# Substitutions in an antibody Fv against ribonuclease P protein component 1

A surface that mixes hydrophobic and charged side chains poses a problem for any binder: it must cover the former without stripping water from the latter and leaving them unpaired. The site on ribonuclease P protein component 1, from Euryarchaeota, presented such a mixture across its helices, strands and loops.

Target sequence: MSARKILAVLRSGIIGKEVEVLASPDPSLIGVRGEVIDETRKTLKILRGSKAVVLAKENVVLLIDGLRVDGKLLLGRPEERLKKRYRI

Starting Fv: VH: QVQLVQSGAEVKKPGSSVKVSCKASGGILRNYFISWVRQAPGQGLEWMGGIKPLLDITNYAQKFQGRVTITADESTSTAYMELSSLRSEDTAVYYCARSILLVTPSGTLTLIALDIWGQGTTVTVSS VL: QSALTQPASVSASPGQSITISCTGTSSDIGRSKYVSWYQQHPGKAPKLLIFDEKPRSSGVSHRFSGSKSGNTASLTISGLQAEDEADYYCSSDAGNLRLVFGTGTKVTVL

In silico complex, binder last:
């Protein structure tokens, strides 16, 4: 199994995936986790219980599917990312 | 808050096997890499192996290959470690832990940290 | 197979700083981007302190910091306090989704 396939799955979108904040300049966000319910070019909205939390992609390091993922790798709208095809 | 809760202490005879469970709550086991680590009395930590169910990956430390079997049951959110042909030197506390993985620039997975630990399961092997 | 080398013990008085070394090879620490550190009090499970070399895990005191140079990683505990008395372990990736731990260091607060 290759890193290209792992990254390709993340490139196709993360709506519905559980994410957890591993690092953030805002310490109150560290350890926050939930299911991604919406995504914009620069943000993720995750559902933590009944509350929505908005994360700035460029500012966080996330745990997704057991992987440390720098949020900068998720920048861009989902449709833009899919259209541009991240070459692996 | 993800928690890992392990099965209770076990007393075993030499030559038998032990199977320790590790139930994940507050998270989705299928998404994690679960490692097993043991610690003999007065000794250091020793990584035994781990499993990532989503990717169908199971890896073992060379020392334990042939004697350890690590499995997962996603329907019960539980990982298992079974150690066979027990000897007195297998007396130890056995931990499960959630692992953090990294994709390297060369395109491989590496295991870089164990961030959430179970409470430990004492296994005593004696005649 | 080869554990990472740590000093067996380190001691200092409250308020002082200590540094714990963790030495491996080019096959583990030397090739790894990150070295992780764990604290273990007697009778307790280990607790992750640092996994990004510098950043602390959630809930870890600012007094803990890590660094790495060549085949050696270091954990620095500043402003030593009584609750820091514990065993400390480093770990590094060992290739092929395997992990190796250091030999452990007992920290004593005088």
């Amino acid at each position: 199994m290759s890193a290209r396939k792992i990254l390709a799955v993340l490139r196709s979108g993360i709506i519905g995936k559980e994410v957890e904040v591993l690092a953030s300049p805002d310490p109150s966000l560290i350890g926050v986790r939930g299911e991604v319910i919406d995504e914009t070019r620069k943000t993720l909205k995750i559902l933590r219980g009944s509350k929505a939390v908005v994360l700035a992609k460029e500012n966080v390091v996330l745990l997704i599917d057991g992987l440390r993922v720098d949020g900068k790798l998720l920048l861009g709208r989902p449709e833009e990312r899919l259209k541009k095809r991240y070459r692996i | 808050q993800v928690q890992l809760v392990q099965s209770g202490a076990e007393v075993k005879k030499p030559g038998s096997s032990v199977k320790v469970s590790c139930k994940a709550s507050g998270g989705i086991l299928r998404n994690y890499f679960i490692s097993w680590v043991r610690q003999a009395p007065g000794q250091g930590l020793e990584w035994m192996g781990g499993i990532k169910p989503l990717l169908d990956i199971t890896n073992y430390a060379q020392k334990f290959q042939g004697r350890v079997t690590i499995t997962a049951d996603e329907s019960t959110s539980t990982a298992y470690m079974e150690l066979s042909s027990l000897r007195s030197e297998d007396t130890a506390v056995y931990y499960c832990a959630r692992s953090i993985l990294l994709v390297t620039p060369s395109g491989t997975l590496t295991l870089i940290a164990l961030d959430i630990w179970g409470q430990g399961t004492t296994v005593t092997v004696s005649s | 197979q080869s554990a990472l080398t740590q000093p067996a013990s380190v001691s200092a008085s409250p308020g002082q700083s200590i540094t714990i070394s963790c030495t491996g090879t080019s096959s583990d620490i030397g090739r790894s981007k990150y070295v992780s550190w764990y604290q273990q009090h007697p009778g307790k499970a280990p607790k992750l302190l640092i996994f990004d070399e510098k950043p602390r895990s959630s809930g870890v005191s600012h007094r803990f910091s890590g660094s790495k140079s060549g085949n050696t990683a270091s954990l620095t505990i500043s402003g030593l306090q009584a609750e820091d008395e514990a065993d400390y372990y480093c770990s590094s990736d060992a290739g092929n989704l395997r992990l190796v731990f250091g030999t452990g260091t007992k920290v004593t607060v005088l």

The structures and binding changes described here were predicted by computation, and none was observed experimentally. Binder residues are marked VH or VL, and unmarked residues belong to the target. Numbering is sequential along each chain rather than by an antibody scheme. Each candidate was made from, and compared with, the best design up to that point, called the baseline.

## Candidate 1: VL D52Y

The binder with VL D52Y was a weaker predicted hit than the starting baseline. The aspartate, in CDR-L2, had formed a salt bridge with target R68, whereas tyrosine found no stable partner. Loss of the charge pair was the likely cost, and the aspartate was kept.

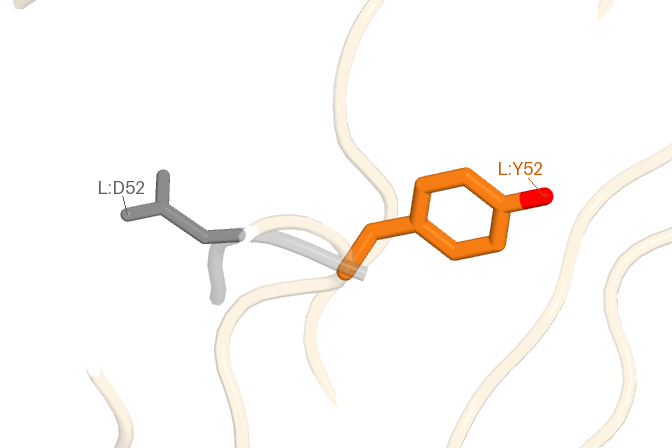
VL D52Y, with the old binder overlaid on the new pose, the old side chain gray and the new one orange; target residues, blue in other close-ups, were too distant to draw. The close-ups each come from a single predicted structure, whose polar contacts are dashed; the text goes by what most predictions agree on, which may be fewer bonds.

## Candidate 2: VH L55P + VL D52F

VH L55P + VL D52F gave a looser modelled binder than the baseline. The CDR-H2 proline packed against I6, which leucine had only grazed, but neighbouring VH L54 lost contact with D65. The phenylalanine lay against R68 without being able to form a salt bridge. Both aromatic replacements thus suggested a need for the acid at VL 52, although proline may have shared the blame here.

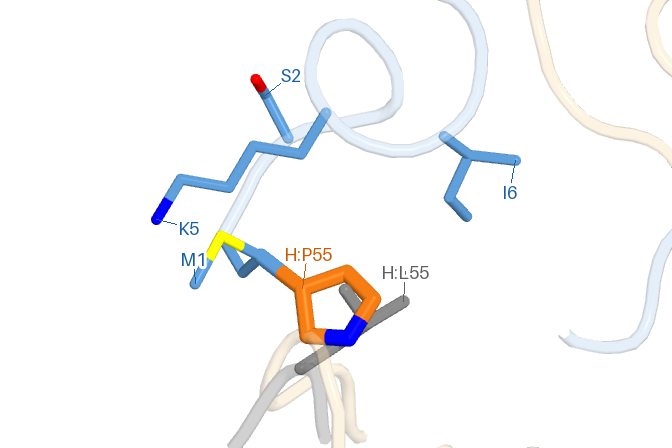
VH L55P beside target M1, S2, K5 and I6.

## Candidate 3: VL Y34H

For the VL Y34H variant, predicted binding deteriorated. This CDR-L1 position exchanged a glancing contact with R68 for an equally faint one with I88, and VH V103 stopped packing against A3. The smaller, more polar ring may have supported CDR-H3 less well, but its own contacts explained little.

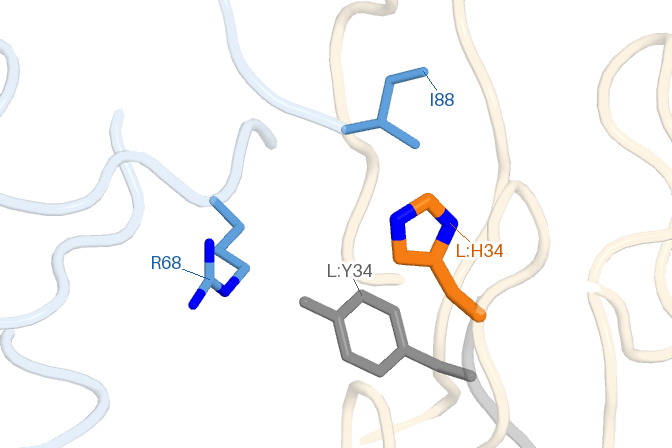
VL Y34H with target R68 and I88.

## Candidate 4: VL S58H + VL D93S

With VL S58H + VL D93S introduced, computed affinity rose, and both entered the baseline. The CDR-L2 serine had brushed I30, while histidine made no lasting target contact; neither residue at VL 93, in CDR-L3, made one either. The gains appeared in CDR-H3, where VH V103 packed against L7 and VH S106 made a backbone hydrogen bond to R4. The effect was presumably indirect and could not be assigned to either substitution.

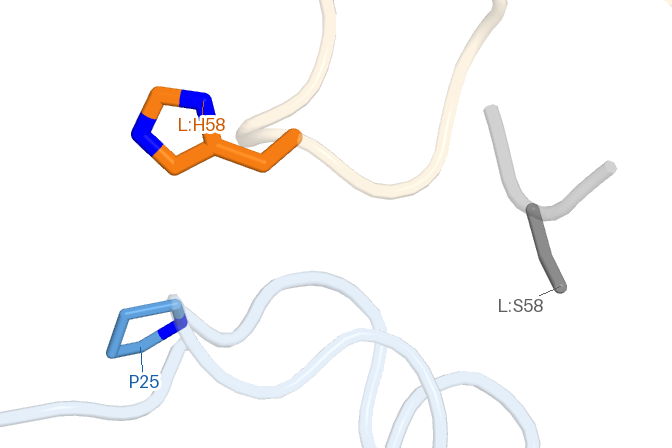
VL S58H near target P25, with the old binder overlaid on the new pose.

## Candidate 5: VH G26H + VH L54I + VH G107R

Against the new baseline, VH G26H + VH L54I + VH G107R was predicted to be far weaker. Previously, VH G26 in CDR-H1 had made a backbone hydrogen bond to R33, VH L54 had rested against D65, and VH G107 in CDR-H3 had skimmed A3 and R4. The variant could not be placed reliably, so its contacts were unknown. Replacing glycines may have strained the loops, or the arginine may have been repelled by R4.

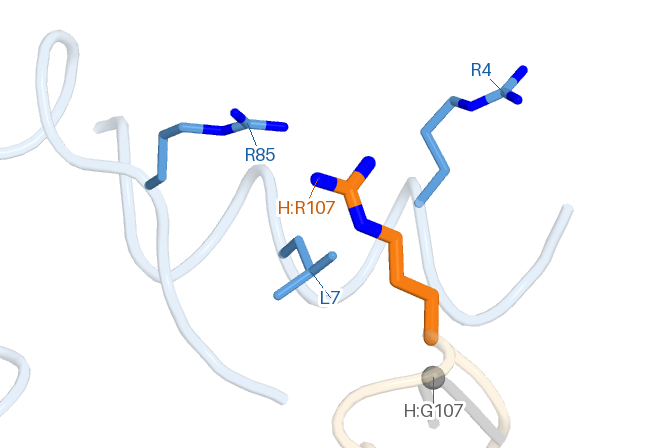
VH G107R with target R4, L7 and R85.

## Candidate 6: VH K52N + VH L102D

The binder carrying VH K52N + VH L102D was a weaker computed hit than the baseline. In CDR-H2, the shorter asparagine lost the lysine's hydrogen bond to the D65 backbone. In CDR-H3, leucine had packed against R68, but aspartate scarcely reached it and formed no salt bridge. VH V103 also left L7. New contacts elsewhere, including a hydrogen bond from VL Y34 to R68, apparently did not compensate.

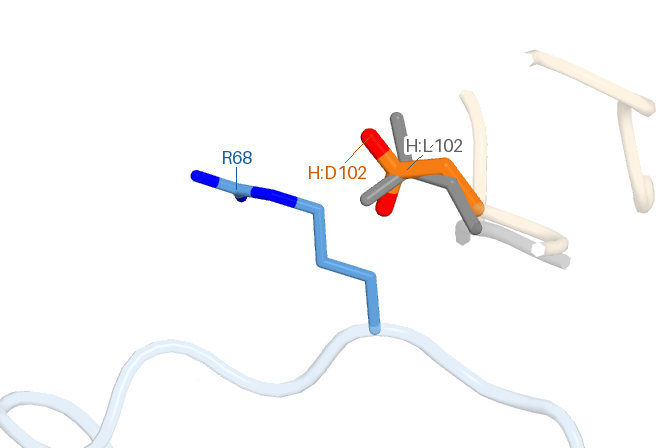
VH L102D beside target R68.

## Candidate 7: VH I100A + VH G107L + VL S57P

VH I100A + VH G107L + VL S57P produced a much looser binder in the prediction. VH I100, in CDR-H3, had covered L22, L63 and R68, whereas alanine only grazed R68. VH L107 reached L7, and VL 57, in CDR-L2, had no stable contact before or after. The binder shifted, losing contacts with R33 and the backbone hydrogen bond between VH N31 and G66. Either lost packing or added bulk could have been responsible.

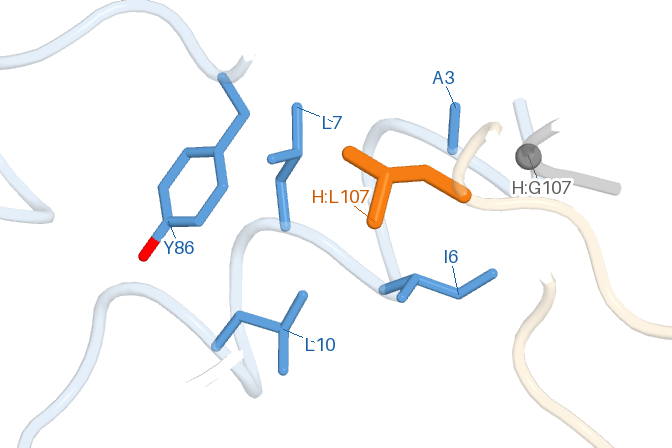
VH G107L among target A3, I6, L7, L10 and Y86, with the old binder overlaid on the new pose.

## Candidate 8: VH G107L

With VH G107L alone, modelled binding deteriorated sharply. Where glycine had lightly touched A3 and R4, leucine again packed against L7 and the binder moved. VH V103 lost A3, and VH S106 lost its hydrogen bond to R4. This substitution was therefore sufficient for a large loss, probably because this baseline's pose left too little room for a side chain beside the helix.

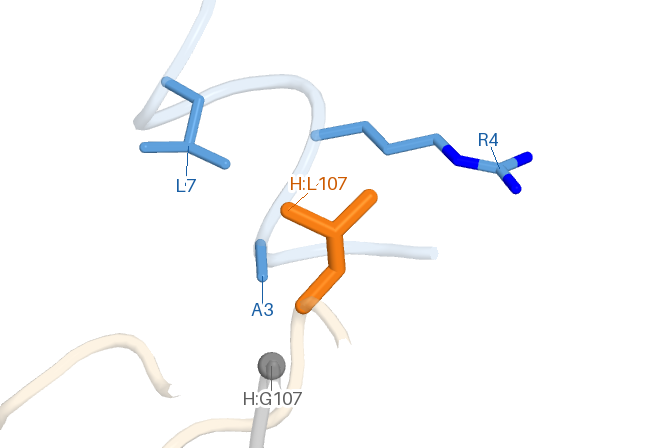
VH G107L with target A3, R4 and L7.

## Candidate 9: VH L101E + VL S57L

On introducing VH L101E + VL S57L, predicted affinity fell. Glutamate preserved the backbone hydrogen bonds from this CDR-H3 position to G66 and R68, and VL L57 gained only a faint contact with I30. The pose nevertheless changed, separating VH V2 and VH G26 from R33, and VH N31 from G66. A carboxylate near hydrophobic L67 was a plausible cause, though it was not tested alone.

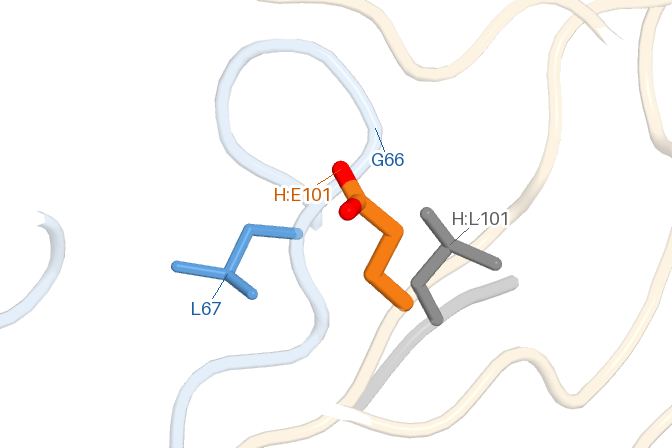
VH L101E beside target G66 and L67.

## Candidate 10: VH I28D + VH S99P + VL S57L

Relative to the baseline, VH I28D + VH S99P + VL S57L was computed to be far weaker. VH I28, in CDR-H1, had packed against E18, VH S99 in CDR-H3 had just reached G66, and VL S57 had lacked a stable partner. No dependable pose emerged for the variant. Aspartate may have been repelled by E18 and E20, while proline may have distorted the base of CDR-H3.

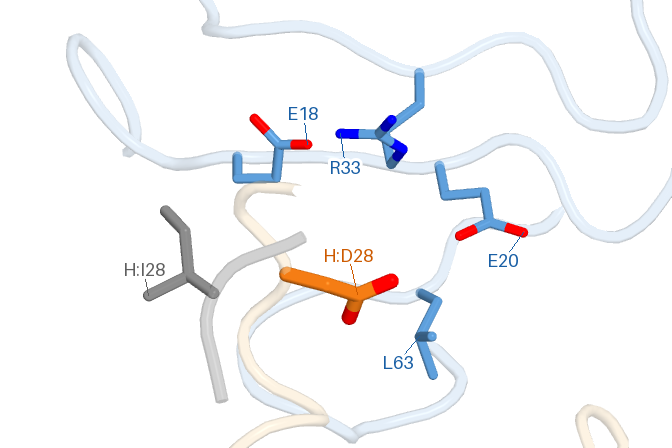
VH I28D with target E18, E20, R33 and L63, the variant overlaid on the earlier design's pose.

## Candidate 11: VH K52F + VH L54F + VH L102D

The binder with VH K52F + VH L54F + VH L102D was a stronger predicted hit and became the baseline. Both CDR-H2 positions left D65 for the N-terminal helix: VH F52 packed against I6, and VH F54 against K5 and I6. VH D102 replaced the leucine's packing on R68 with a salt bridge. The binder repositioned, losing the hydrogen bond from VH N31 to G66, exchanging its VH partners for R33 and bringing VH Y32 onto D65.

The same aspartate had formed no bridge in candidate 6. The rings, well suited to isoleucine and the aliphatic stem of lysine, may have favored a pose that brought the charges together, but the gain belonged to the combination.

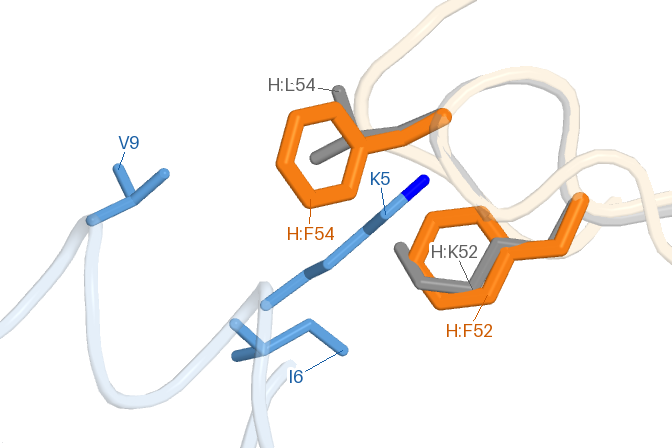
VH K52F + VH L54F with target K5, I6 and V9, the old binder overlaid on the new pose.

## Candidate 12: VH I100A + VH G107L + VL H58S

VH I100A + VH G107L + VL H58S gave a binder modelled to be about as tight as the baseline, which was retained. VH L107 packed against L7, Y86 and I88 but lacked the backbone hydrogen bond that glycine had made with A3. Alanine gave up most of the contact with L63, and the serine lost the packing that VL H58 had acquired against R33. The pose shifted, taking VH F52 off I6. Gains and losses appeared to cancel.

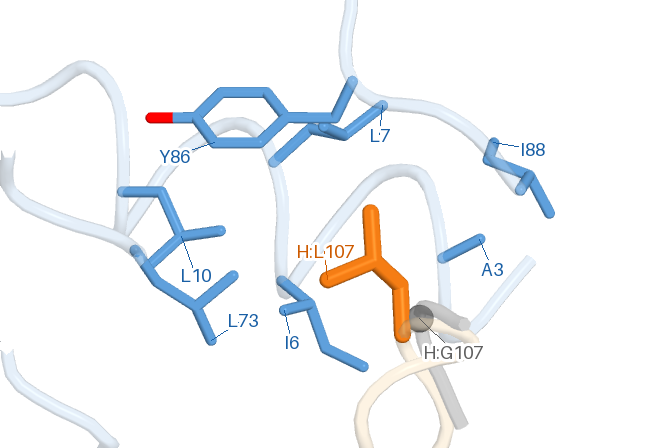
VH G107L among target A3, I6, L7, L10, L73, Y86 and I88.

## Candidate 13: VH G107L

For VH G107L alone on this baseline, predicted binding improved, and the substitution was carried forward. Leucine kept the backbone hydrogen bond with A3 and added packing against R4 and L73, while VH T108 and VH L109 settled onto M1. The contrast with candidate 8 suggested that the pose adopted in candidate 11 had made room for the side chain. It also appeared that one or both companion substitutions in candidate 12 had offset this benefit.

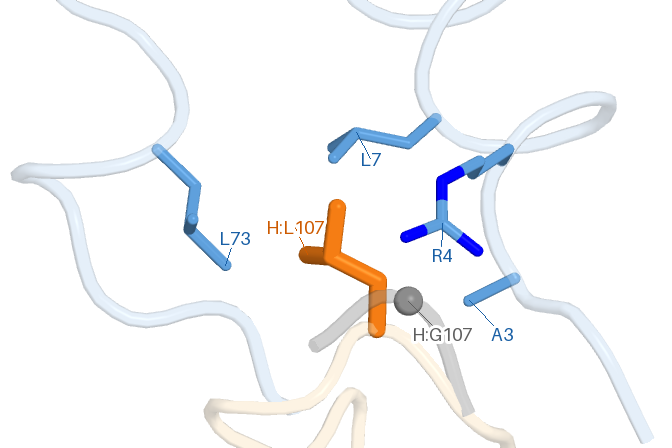
VH G107L with target A3, R4, L7 and L73.

## Candidate 14: VL S57P

With VL S57P introduced, expected affinity held roughly steady, and the baseline was unchanged. Serine had by now come to pack against I30 and hydrogen-bond to the G31 backbone. Proline kept I30, lost that bond and added packing against L22, apparently an even trade.

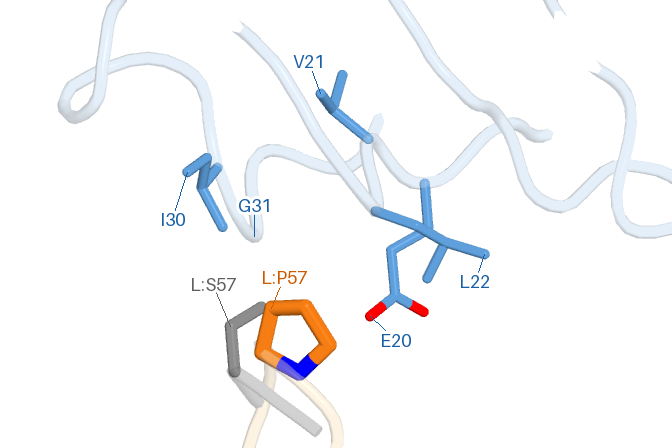
VL S57P with target E20, V21, L22, I30 and G31.

## Candidate 15: VH D102T + VH L109H

Compared with the baseline, VH D102T + VH L109H was predicted to be far weaker. Threonine still packed against R68 but offered a hydrogen bond in place of the salt bridge. Further along CDR-H3, histidine lay against I6, giving up the leucine's packing with M1 and A3 and its backbone hydrogen bond with M1. The binder shifted, and both CDR-H2 phenylalanines lost I6. Either substitution could have driven the loss.

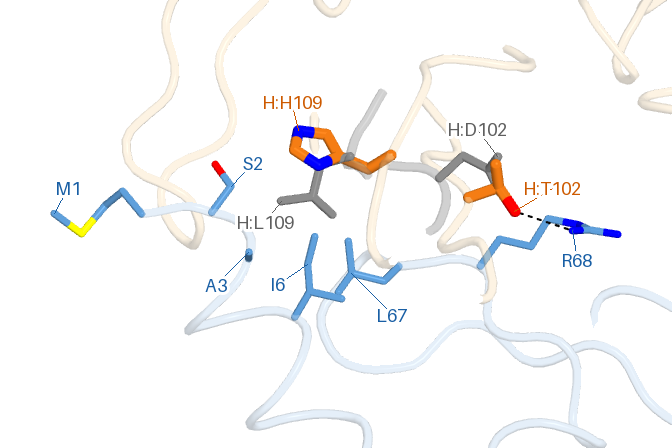
VH D102T + VH L109H with target M1, S2, A3, I6, L67 and R68.

## The resulting design

Candidate 13 was the best overall, with predicted binding far better than that of the start. It carried VH K52F + VH L54F + VH L102D + VH G107L + VL S58H + VL D93S.

Final Fv: VH: QVQLVQSGAEVKKPGSSVKVSCKASGGILRNYFISWVRQAPGQGLEWMGGIFPFLDITNYAQKFQGRVTITADESTSTAYMELSSLRSEDTAVYYCARSILDVTPSLTLTLIALDIWGQGTTVTVSS VL: QSALTQPASVSASPGQSITISCTGTSSDIGRSKYVSWYQQHPGKAPKLLIFDEKPRSHGVSHRFSGSKSGNTASLTISGLQAEDEADYYCSSSAGNLRLVFGTGTKVTVL

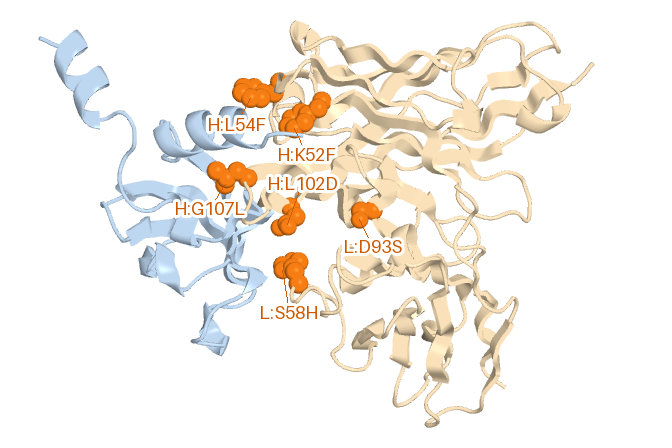
The whole final complex, with the target pale blue, the binder pale orange and side chains that differ from the start as orange spheres.

## What the predictions favored

In the confidently modelled final interface, CDR-H3 paired its backbone with the target's: VH L101 and VH V103 along the G66–R68 segment, and VH L107 and VH L109 with A3 and M1. The predictions favored hydrophobic side chains along this loop, including VH I100 over L63, together with acids at VH 102 and VL 52 to pair with R68. The favored combination also placed aromatic rings at VH 52 and VH 54 against the helix face formed by K5, I6 and V9. Leucine at VH 107 helped only once those rings and VH D102 were present, so bulk there should be judged on the current pose. VL 57 tolerated serine or proline.

The predictions argued against an aromatic in place of VL D52 and against histidine at VL 34. Less certainly, because they were tested only in combinations, the changes to avoid included acids at VH 28 or VH 101, proline at VH 99, arginine at VH 107, and giving up the charge of VH D102 or the hydrophobic side chain of VH L109.